# Designing a minibinder against OsmC

An arginine juts from a helix of the target, the osmotically inducible protein OsmC from Burkholderiaceae. Its charged tip can pair with acids, while its long stem offers a surface for nonpolar side chains.

Target sequence: MRKVVSQFGNGPLQQKLTAGDLHFLSDAEVSKGGEGAGPSPHEYLGAALAACTSMTLKMYSGRKAMNLENAIVTVDIERTNDVEVFSREILLRGNLSPEEKERLLEIADKCPIHKALAGQIQIKTQLVN

Starting minibinder, 91 residues: GYLKRRLTRQIRRVLGALAAGATVEQFRDMVEALMDEMQQQIDFLSDDLRRALRAGDPGEARRERQIRRDVQQMRAQAAARAEELLREASQ

The predicted pose of the binder on its target:
Amino acid sequence: MRKVVSQFGNGPLQQKLTAGDLHFLSDAEVSKGGEGAGPSPHEYLGAALAACTSMTLKMYSGRKAMNLENAIVTVDIERTNDVEVFSREILLRGNLSPEEKERLLEIADKCPIHKALAGQIQIKTQLVN
Amino acid sequence: GYLKRRLTRQIRRVLGALAAGATVEQFRDMVEALMDEMQQQIDFLSDDLRRALRAGDPGEARRERQIRRDVQQMRAQAAARAEELLREASQ
Repeated sequence: MRKVVSQFGNGPLQQKLTAGDLHFLSDAEVSKGGEGAGPSPHEYLGAALAACTSMTLKMYSGRKAMNLENAIVTVDIERTNDVEVFSREILLRGNLSPEEKERLLEIADKCPIHKALAGQIQIKTQLVN
Repeated sequence: GYLKRRLTRQIRRVLGALAAGATVEQFRDMVEALMDEMQQQIDFLSDDLRRALRAGDPGEARRERQIRRDVQQMRAQAAARAEELLREASQ
């Protein structure tokens, strides 16, 4: 994948991010000392799961010739002590049988970001010059 | 079918990236992403094959097995071509 780079942006907590030639922002909410100029880091985690889920459903339904017109995925993240709880809601639009809807729900669990978040994560850190 | 046409287009785009101006590092990253996505499709096909066998549907099982073989072959051929292009770029 393209490397994601973050550096200080404008204001107290804003970040300027790149992924190759793509440019985007992150910021904290005002209640947390930011200016709300972009999604928070947790909102980017939610977006990753939501987008991955929707993309996976689109690709699978296309292969199976299901009439899926849209997969609207909403993700909320709550912390309870040391547990991050991702709540994912999926709205399927299209002419789909109950069996097809059930299969698409199963396929949602198989998206790569779901597997990554539900599995073991390693973070390796080093200082560079 | 649909999957094979989509993957063929994607393979062509990735394998043409060096000629289109990608760096060797960018090309390696694109190839790795392609290989990972193709493996993901193979895993979905394996799951569908298992479901067809459990349901006692040999026609569907034959279809899923054949598509999986085709995608596995496409992945191996794309990997081999990418290795050739990387060797040429290092000379």

That arginine is the target's Arg63. All structures and binding outcomes here are computed, and only experiments could confirm them. Each variant adds binder mutations to the incumbent, the best design so far, and is compared with it.

## Helix 2 and the target's Arg63 and Ile107

Binder Leu45, on helix 2, rests against target Arg63. True or false: L45K weakens binding?

Prediction: True, it becomes far weaker. No reliable bound structure emerges. Lysine probably brings a repelling charge to a spot suited to a nonpolar group.

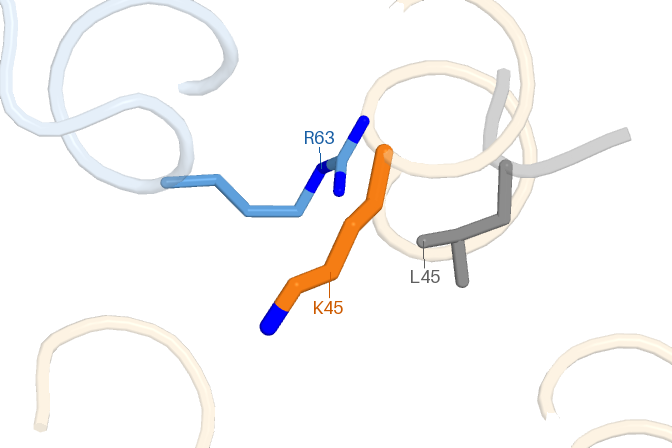
L45K overlaid on the earlier pose near target Arg63, with the old side chain gray, the new orange and target residues blue. Each close-up shows one of several predicted models, with close polar atoms joined by dashes; the text follows the consensus of the predictions, so the two can differ.

Binder Phe44 lies against target Thr56, Ile107 and Lys110. Should you expect F44Q to leave binding intact, or change it?

Prediction: Change it, much for the worse. The binder's placement becomes uncertain, plausibly because a polar amide suits the greasy surface around Ile107 poorly.

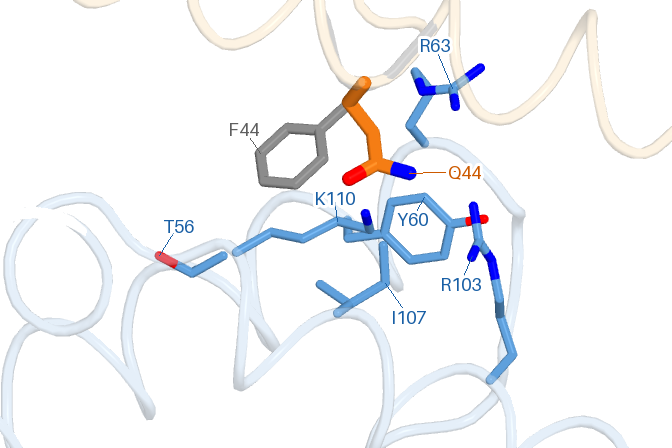
F44Q overlaid on the earlier pose near target Thr56, Ile107 and Lys110.

## Helix 3 and the target's Lys64

On binder helix 3, Glu60 forms a salt bridge with target Lys64, and Glu64 with target Arg63 and Lys64. Does the variant combining E60W and E64T lose affinity?

Prediction: Yes, a great deal, and no dependable complex appears. Lost charge pairing is the likely cause, though neither mutation can be blamed individually.

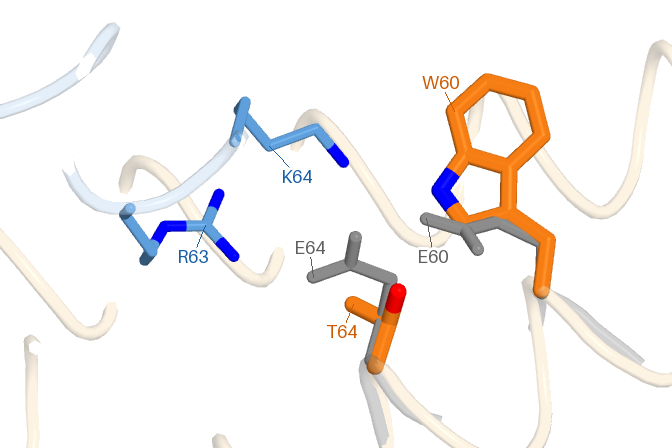
E60W and E64T overlaid on the earlier pose near target Arg63 and Lys64.

## Along the target from Arg103 to Pro112

Binder Arg51, on helix 2, pairs with target Glu106 and leans on the like-charged target Arg103. True or false: R51Q weakens binding?

Prediction: True, it becomes weaker, with no clear docking position. Arginine's length and charge may suit this spot despite its positive neighbour.

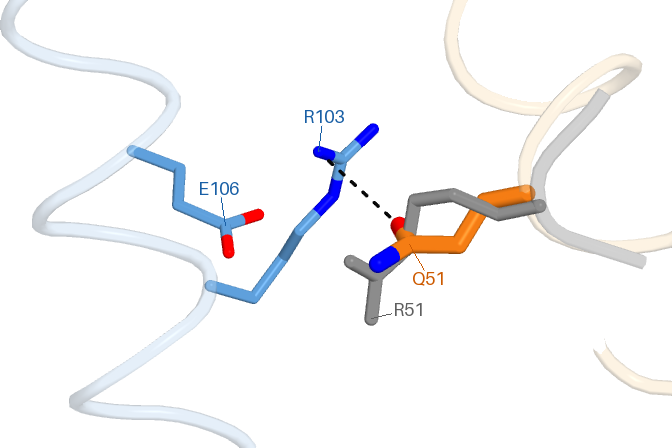
R51Q near target Arg103 and Glu106.

Binder Gln40 touches target Pro112, while binder Arg51 meets target Arg103 and Glu106. Should you expect Q40H with R51P to change binding?

Prediction: Yes, greatly for the worse. The contacts are unresolved. Proline may disrupt helix 2, but its effect cannot be separated from the histidine's.

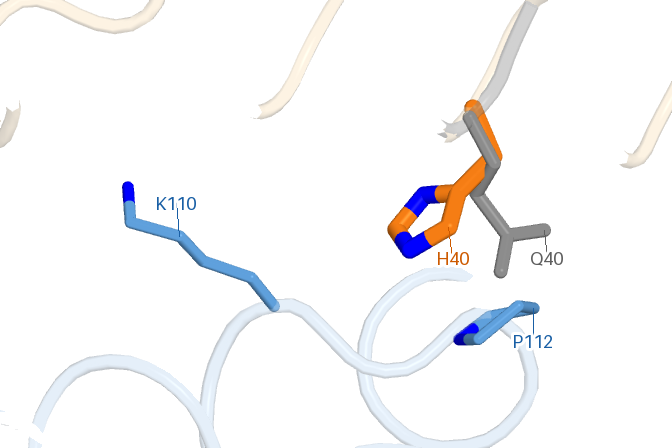
Q40H overlaid on the earlier pose near target Lys110 and Pro112.

Binder Asp47 bridges to target Arg103 and Lys110, and binder Arg51 to target Glu106. Does combining D47E and R51D cost affinity?

Prediction: Yes, the loss is large, and no trustworthy arrangement is found. Glutamate's extra length could misplace the charge at 47, or aspartate at 51 could repel Glu106.

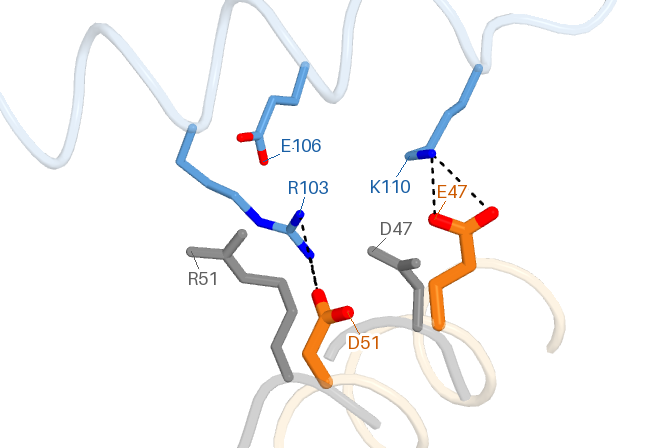
D47E and R51D near target Arg103, Glu106 and Lys110.

The ring of binder Phe44 contacts target Thr56, Ile107 and Lys110. True or false: F44L weakens binding?

Prediction: False, it becomes stronger, and this variant is the new incumbent. Leucine keeps Ile107 and Lys110 but gives up Thr56. Taken with F44Q, this suggests that the position needs nonpolar character but no aromatic ring.

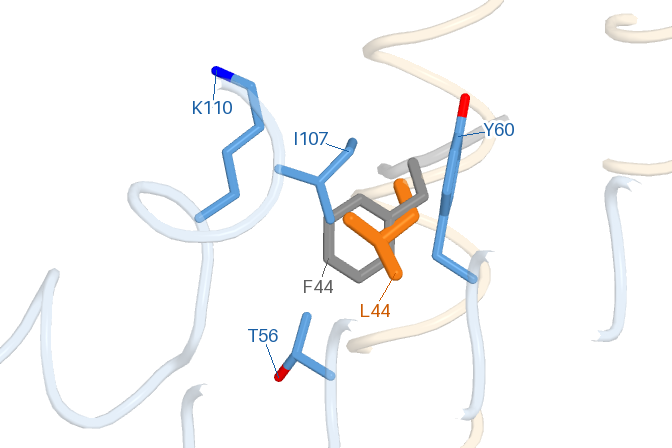
F44L near target Thr56, Tyr60, Ile107 and Lys110.

## Binder acids across the interface

Binder Glu64 pairs with target Arg63 and Lys64. Should you expect E64R to preserve binding, or alter it?

Prediction: Alter it, severely for the worse. The binder finds no convincing seat, probably because the reversed charge repels both former partners.

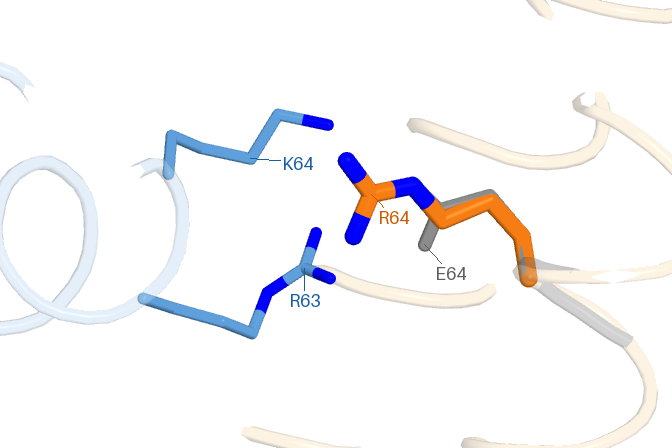
E64R overlaid on the earlier pose near target Arg63 and Lys64.

Binder Asp29, early in helix 2, only grazes target Met1 and Arg2. Does the D29Y variant lose affinity?

Prediction: No, affinity is roughly preserved, and the incumbent stays. Tyrosine settles against Arg2, but this peripheral contact seems to add little.

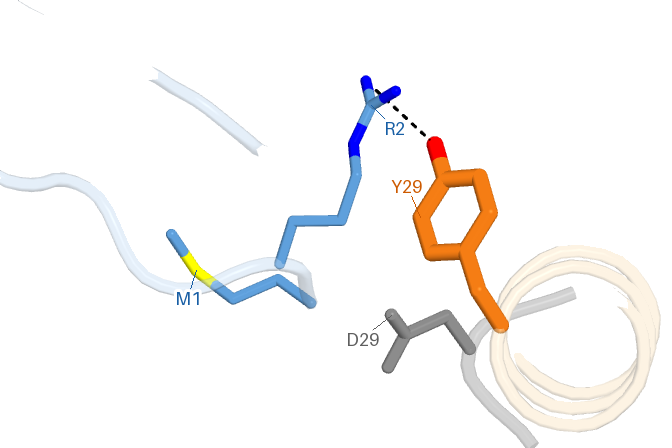
D29Y near target Met1 and Arg2.

Binder Asp48 touches and hydrogen-bonds to target Tyr60, and forms salt bridges with target Arg63, Lys64 and Arg103. True or false: D48S weakens binding?

Prediction: True, it becomes much weaker. Serine hydrogen-bonds to Arg63 and Arg103, but the salt bridges and Tyr60 contacts disappear. A neutral hydroxyl apparently cannot replace a negative charge in this basic cluster.

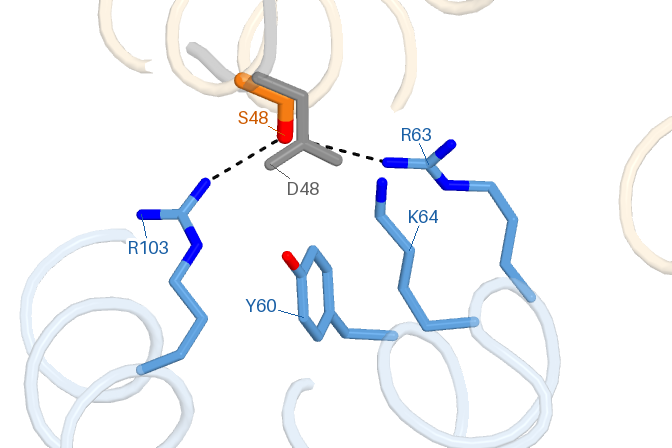
D48S near target Tyr60, Arg63, Lys64 and Arg103.

Binder Leu3, on helix 1, contacts target Arg63. Binder Asp47 lies against target Lys110 and pairs with it and Arg103. Should you expect L3A with D47N to leave binding intact?

Prediction: No, expect a steep decline, with the bound geometry in doubt. Alanine offers less packing surface and asparagine lacks the charge, so either or both could be responsible.

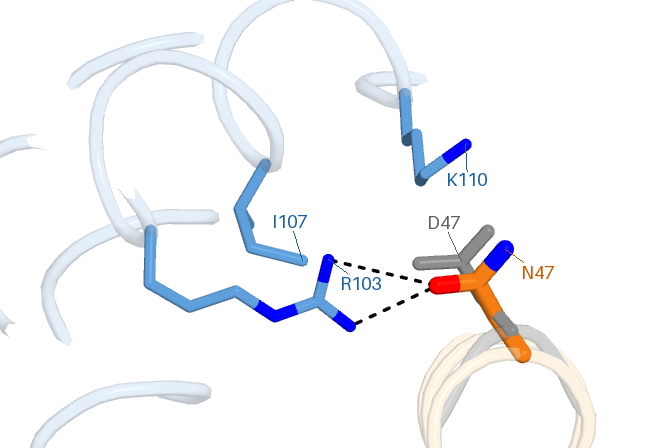
D47N near target Arg103, Ile107 and Lys110.

## Around the target's Arg103

In the incumbent, binder Arg51 still leans on target Arg103 but no longer bridges to target Glu106. Does the R51W variant lose affinity?

Prediction: Yes, affinity is lost. Tryptophan touches Arg103 without the repulsion, and binder Asp48 gains packing against target Lys64. Binder Arg54 now pairs with Glu106 but also approaches the like-charged Arg103. These mixed changes do not clearly explain the loss.

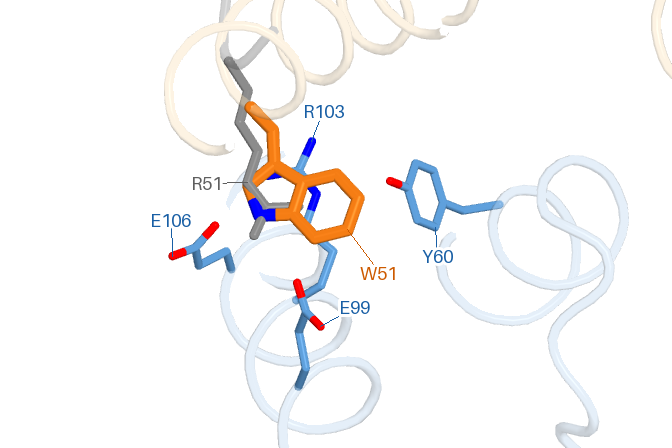
R51W near target Tyr60, Glu99, Arg103 and Glu106.

Binder Asp47 engages target Arg103 and Lys110, and binder Asp48 engages target Tyr60, Arg63, Lys64 and Arg103. True or false: D47W with D48Q weakens binding?

Prediction: True, by a wide margin, and no credible complex results. Removing both acids probably leaves the basic cluster short of partners, and tryptophan may also crowd it.

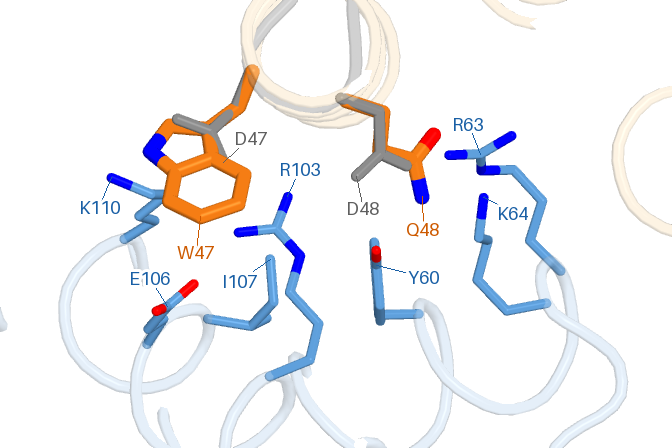
D47W and D48Q overlaid on the earlier pose near target Tyr60, Arg63, Lys64, Arg103 and Lys110.

## Along the target from Met59 to Arg63

Binder Leu45 sits against target Arg63. Should you expect L45I to leave binding intact, or change it?

Prediction: Change it, for the better, so L45I joins F44L in the incumbent. Isoleucine keeps the Arg63 contact, while binder Tyr2 loses its own. The different branching may fit better while staying nonpolar, though the contacts alone do not explain the gain.

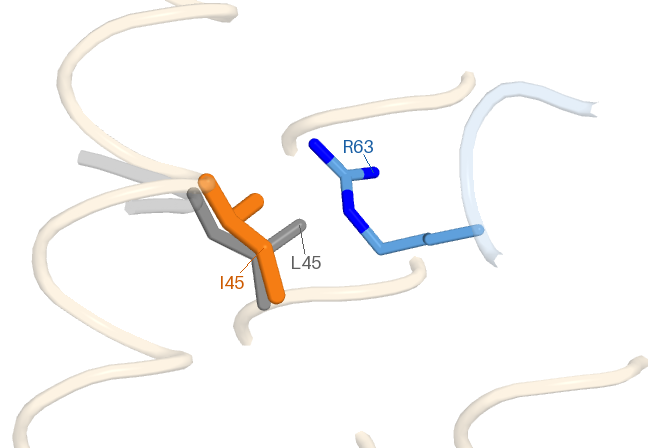
L45I near target Arg63.

Binder Tyr2, on helix 1, covers target Gly62. Does the Y2F variant lose affinity?

Prediction: No, affinity is about the same, and the incumbent keeps tyrosine. Phenylalanine also covers Gly62, suggesting that the hydroxyl contributes little.

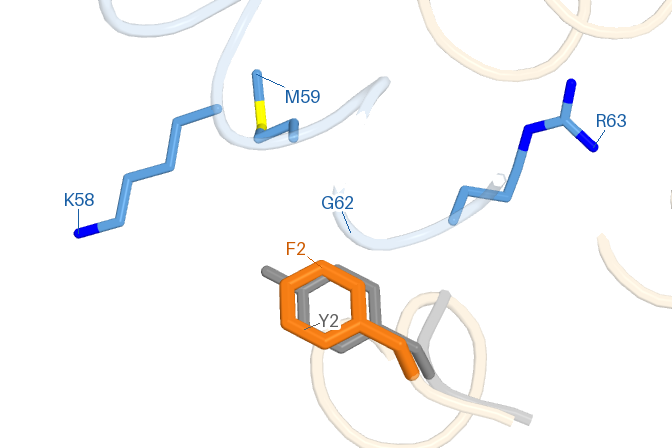
Y2F near target Lys58, Met59, Gly62 and Arg63.

Binder Arg6, on helix 1, rests on target Met59, while binder Ile67, on helix 3, just brushes target Arg63. True or false: R6F with I67E weakens binding?

Prediction: False, it strengthens, and both mutations enter the incumbent. Phe6 lies against Met59, and Glu67 both touches Arg63 and forms a salt bridge with it. Meanwhile, binder Gln40 loses a hydrogen bond to target Thr56, and binder Leu44 leaves target Ile107. An aromatic ring suits methionine and an acid suits arginine, so either mutation or both may supply the gain.

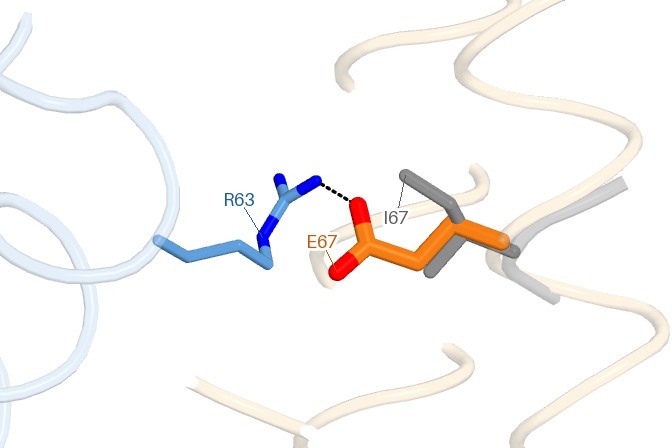
I67E near target Arg63.

## The flanks of helix 2

Binder Arg54 has no lasting contact with the target in the incumbent. Should you expect R54A to leave binding intact, or change it?

Prediction: Leave it essentially intact, and the incumbent stands. Alanine has no regular partner either, which probably explains the indifference.

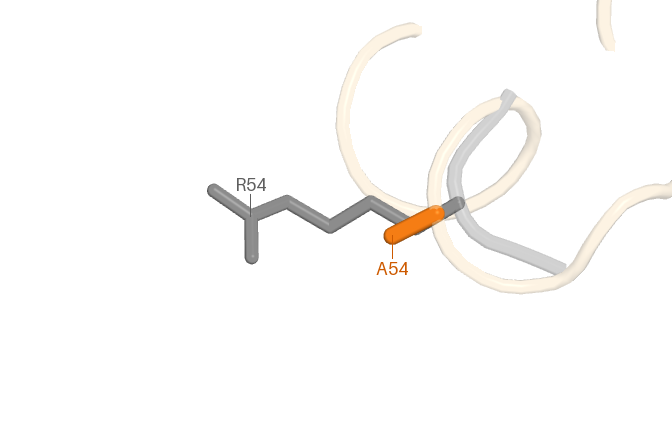
R54A, with no target residue close enough to draw.

Binder Gln41 scarcely reaches target Met59. Does the Q41Y variant lose affinity?

Prediction: Yes, affinity falls, although tyrosine now presses against Met59. The added contact does not account for the result, but the bulky ring may be awkward to accommodate.

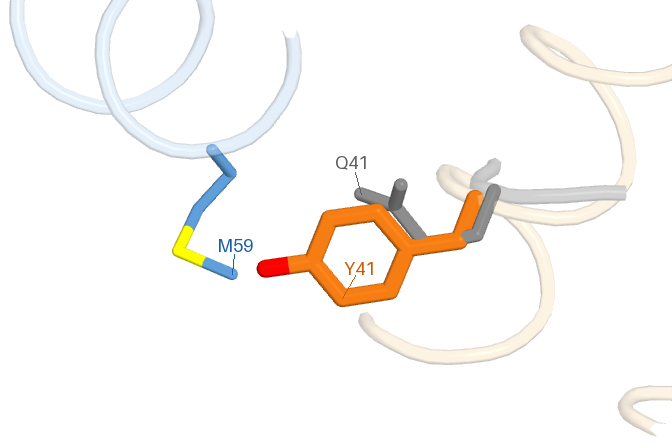
Q41Y near target Met59.

## The whole interface

The best design overall carries R6F, F44L, L45I and I67E. It is predicted to bind far better than the start, and its interface is modelled with confidence.

Final sequence: GYLKRFLTRQIRRVLGALAAGATVEQFRDMVEALMDEMQQQIDLISDDLRRALRAGDPGEARRERQERRDVQQMRAQAAARAEELLREASQ

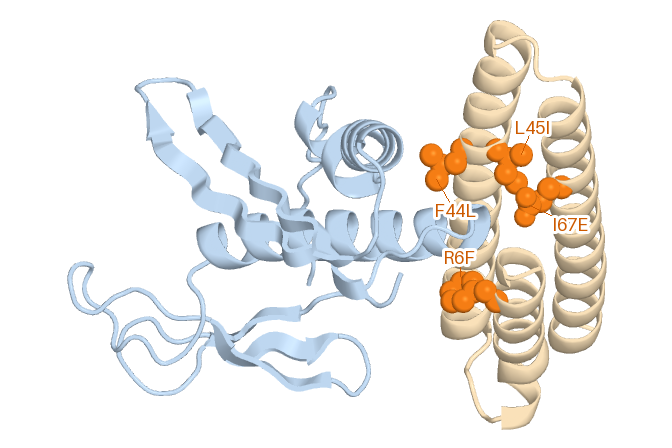
The final complex, with the target pale blue, the binder pale orange and side chains that differ from the start as orange spheres.

The predictions favor a binder that meets the target's Arg63, Lys64, Arg103 and Lys110 with acids. Single mutations make the clearest case for binder Asp48 and Glu64. Binder Asp47, Glu60 and Glu67 fit the same pattern, although their positions change only alongside others.

They also favor nonpolar packing beside those charges: leucine at binder position 44, against target Lys110, and isoleucine at 45, against target Arg63. Phenylalanine at 6, against target Met59, is supported only together with binder Glu67. Arginine remains the best residue tried at 51, while positions 2, 29 and 54 tolerate the mutations tested.

The changes to avoid, by these predictions, are positive charge at binder positions 45 or 64, a polar amide at 44, loss of the acid at 48 and a bulky ring at 41 or 51.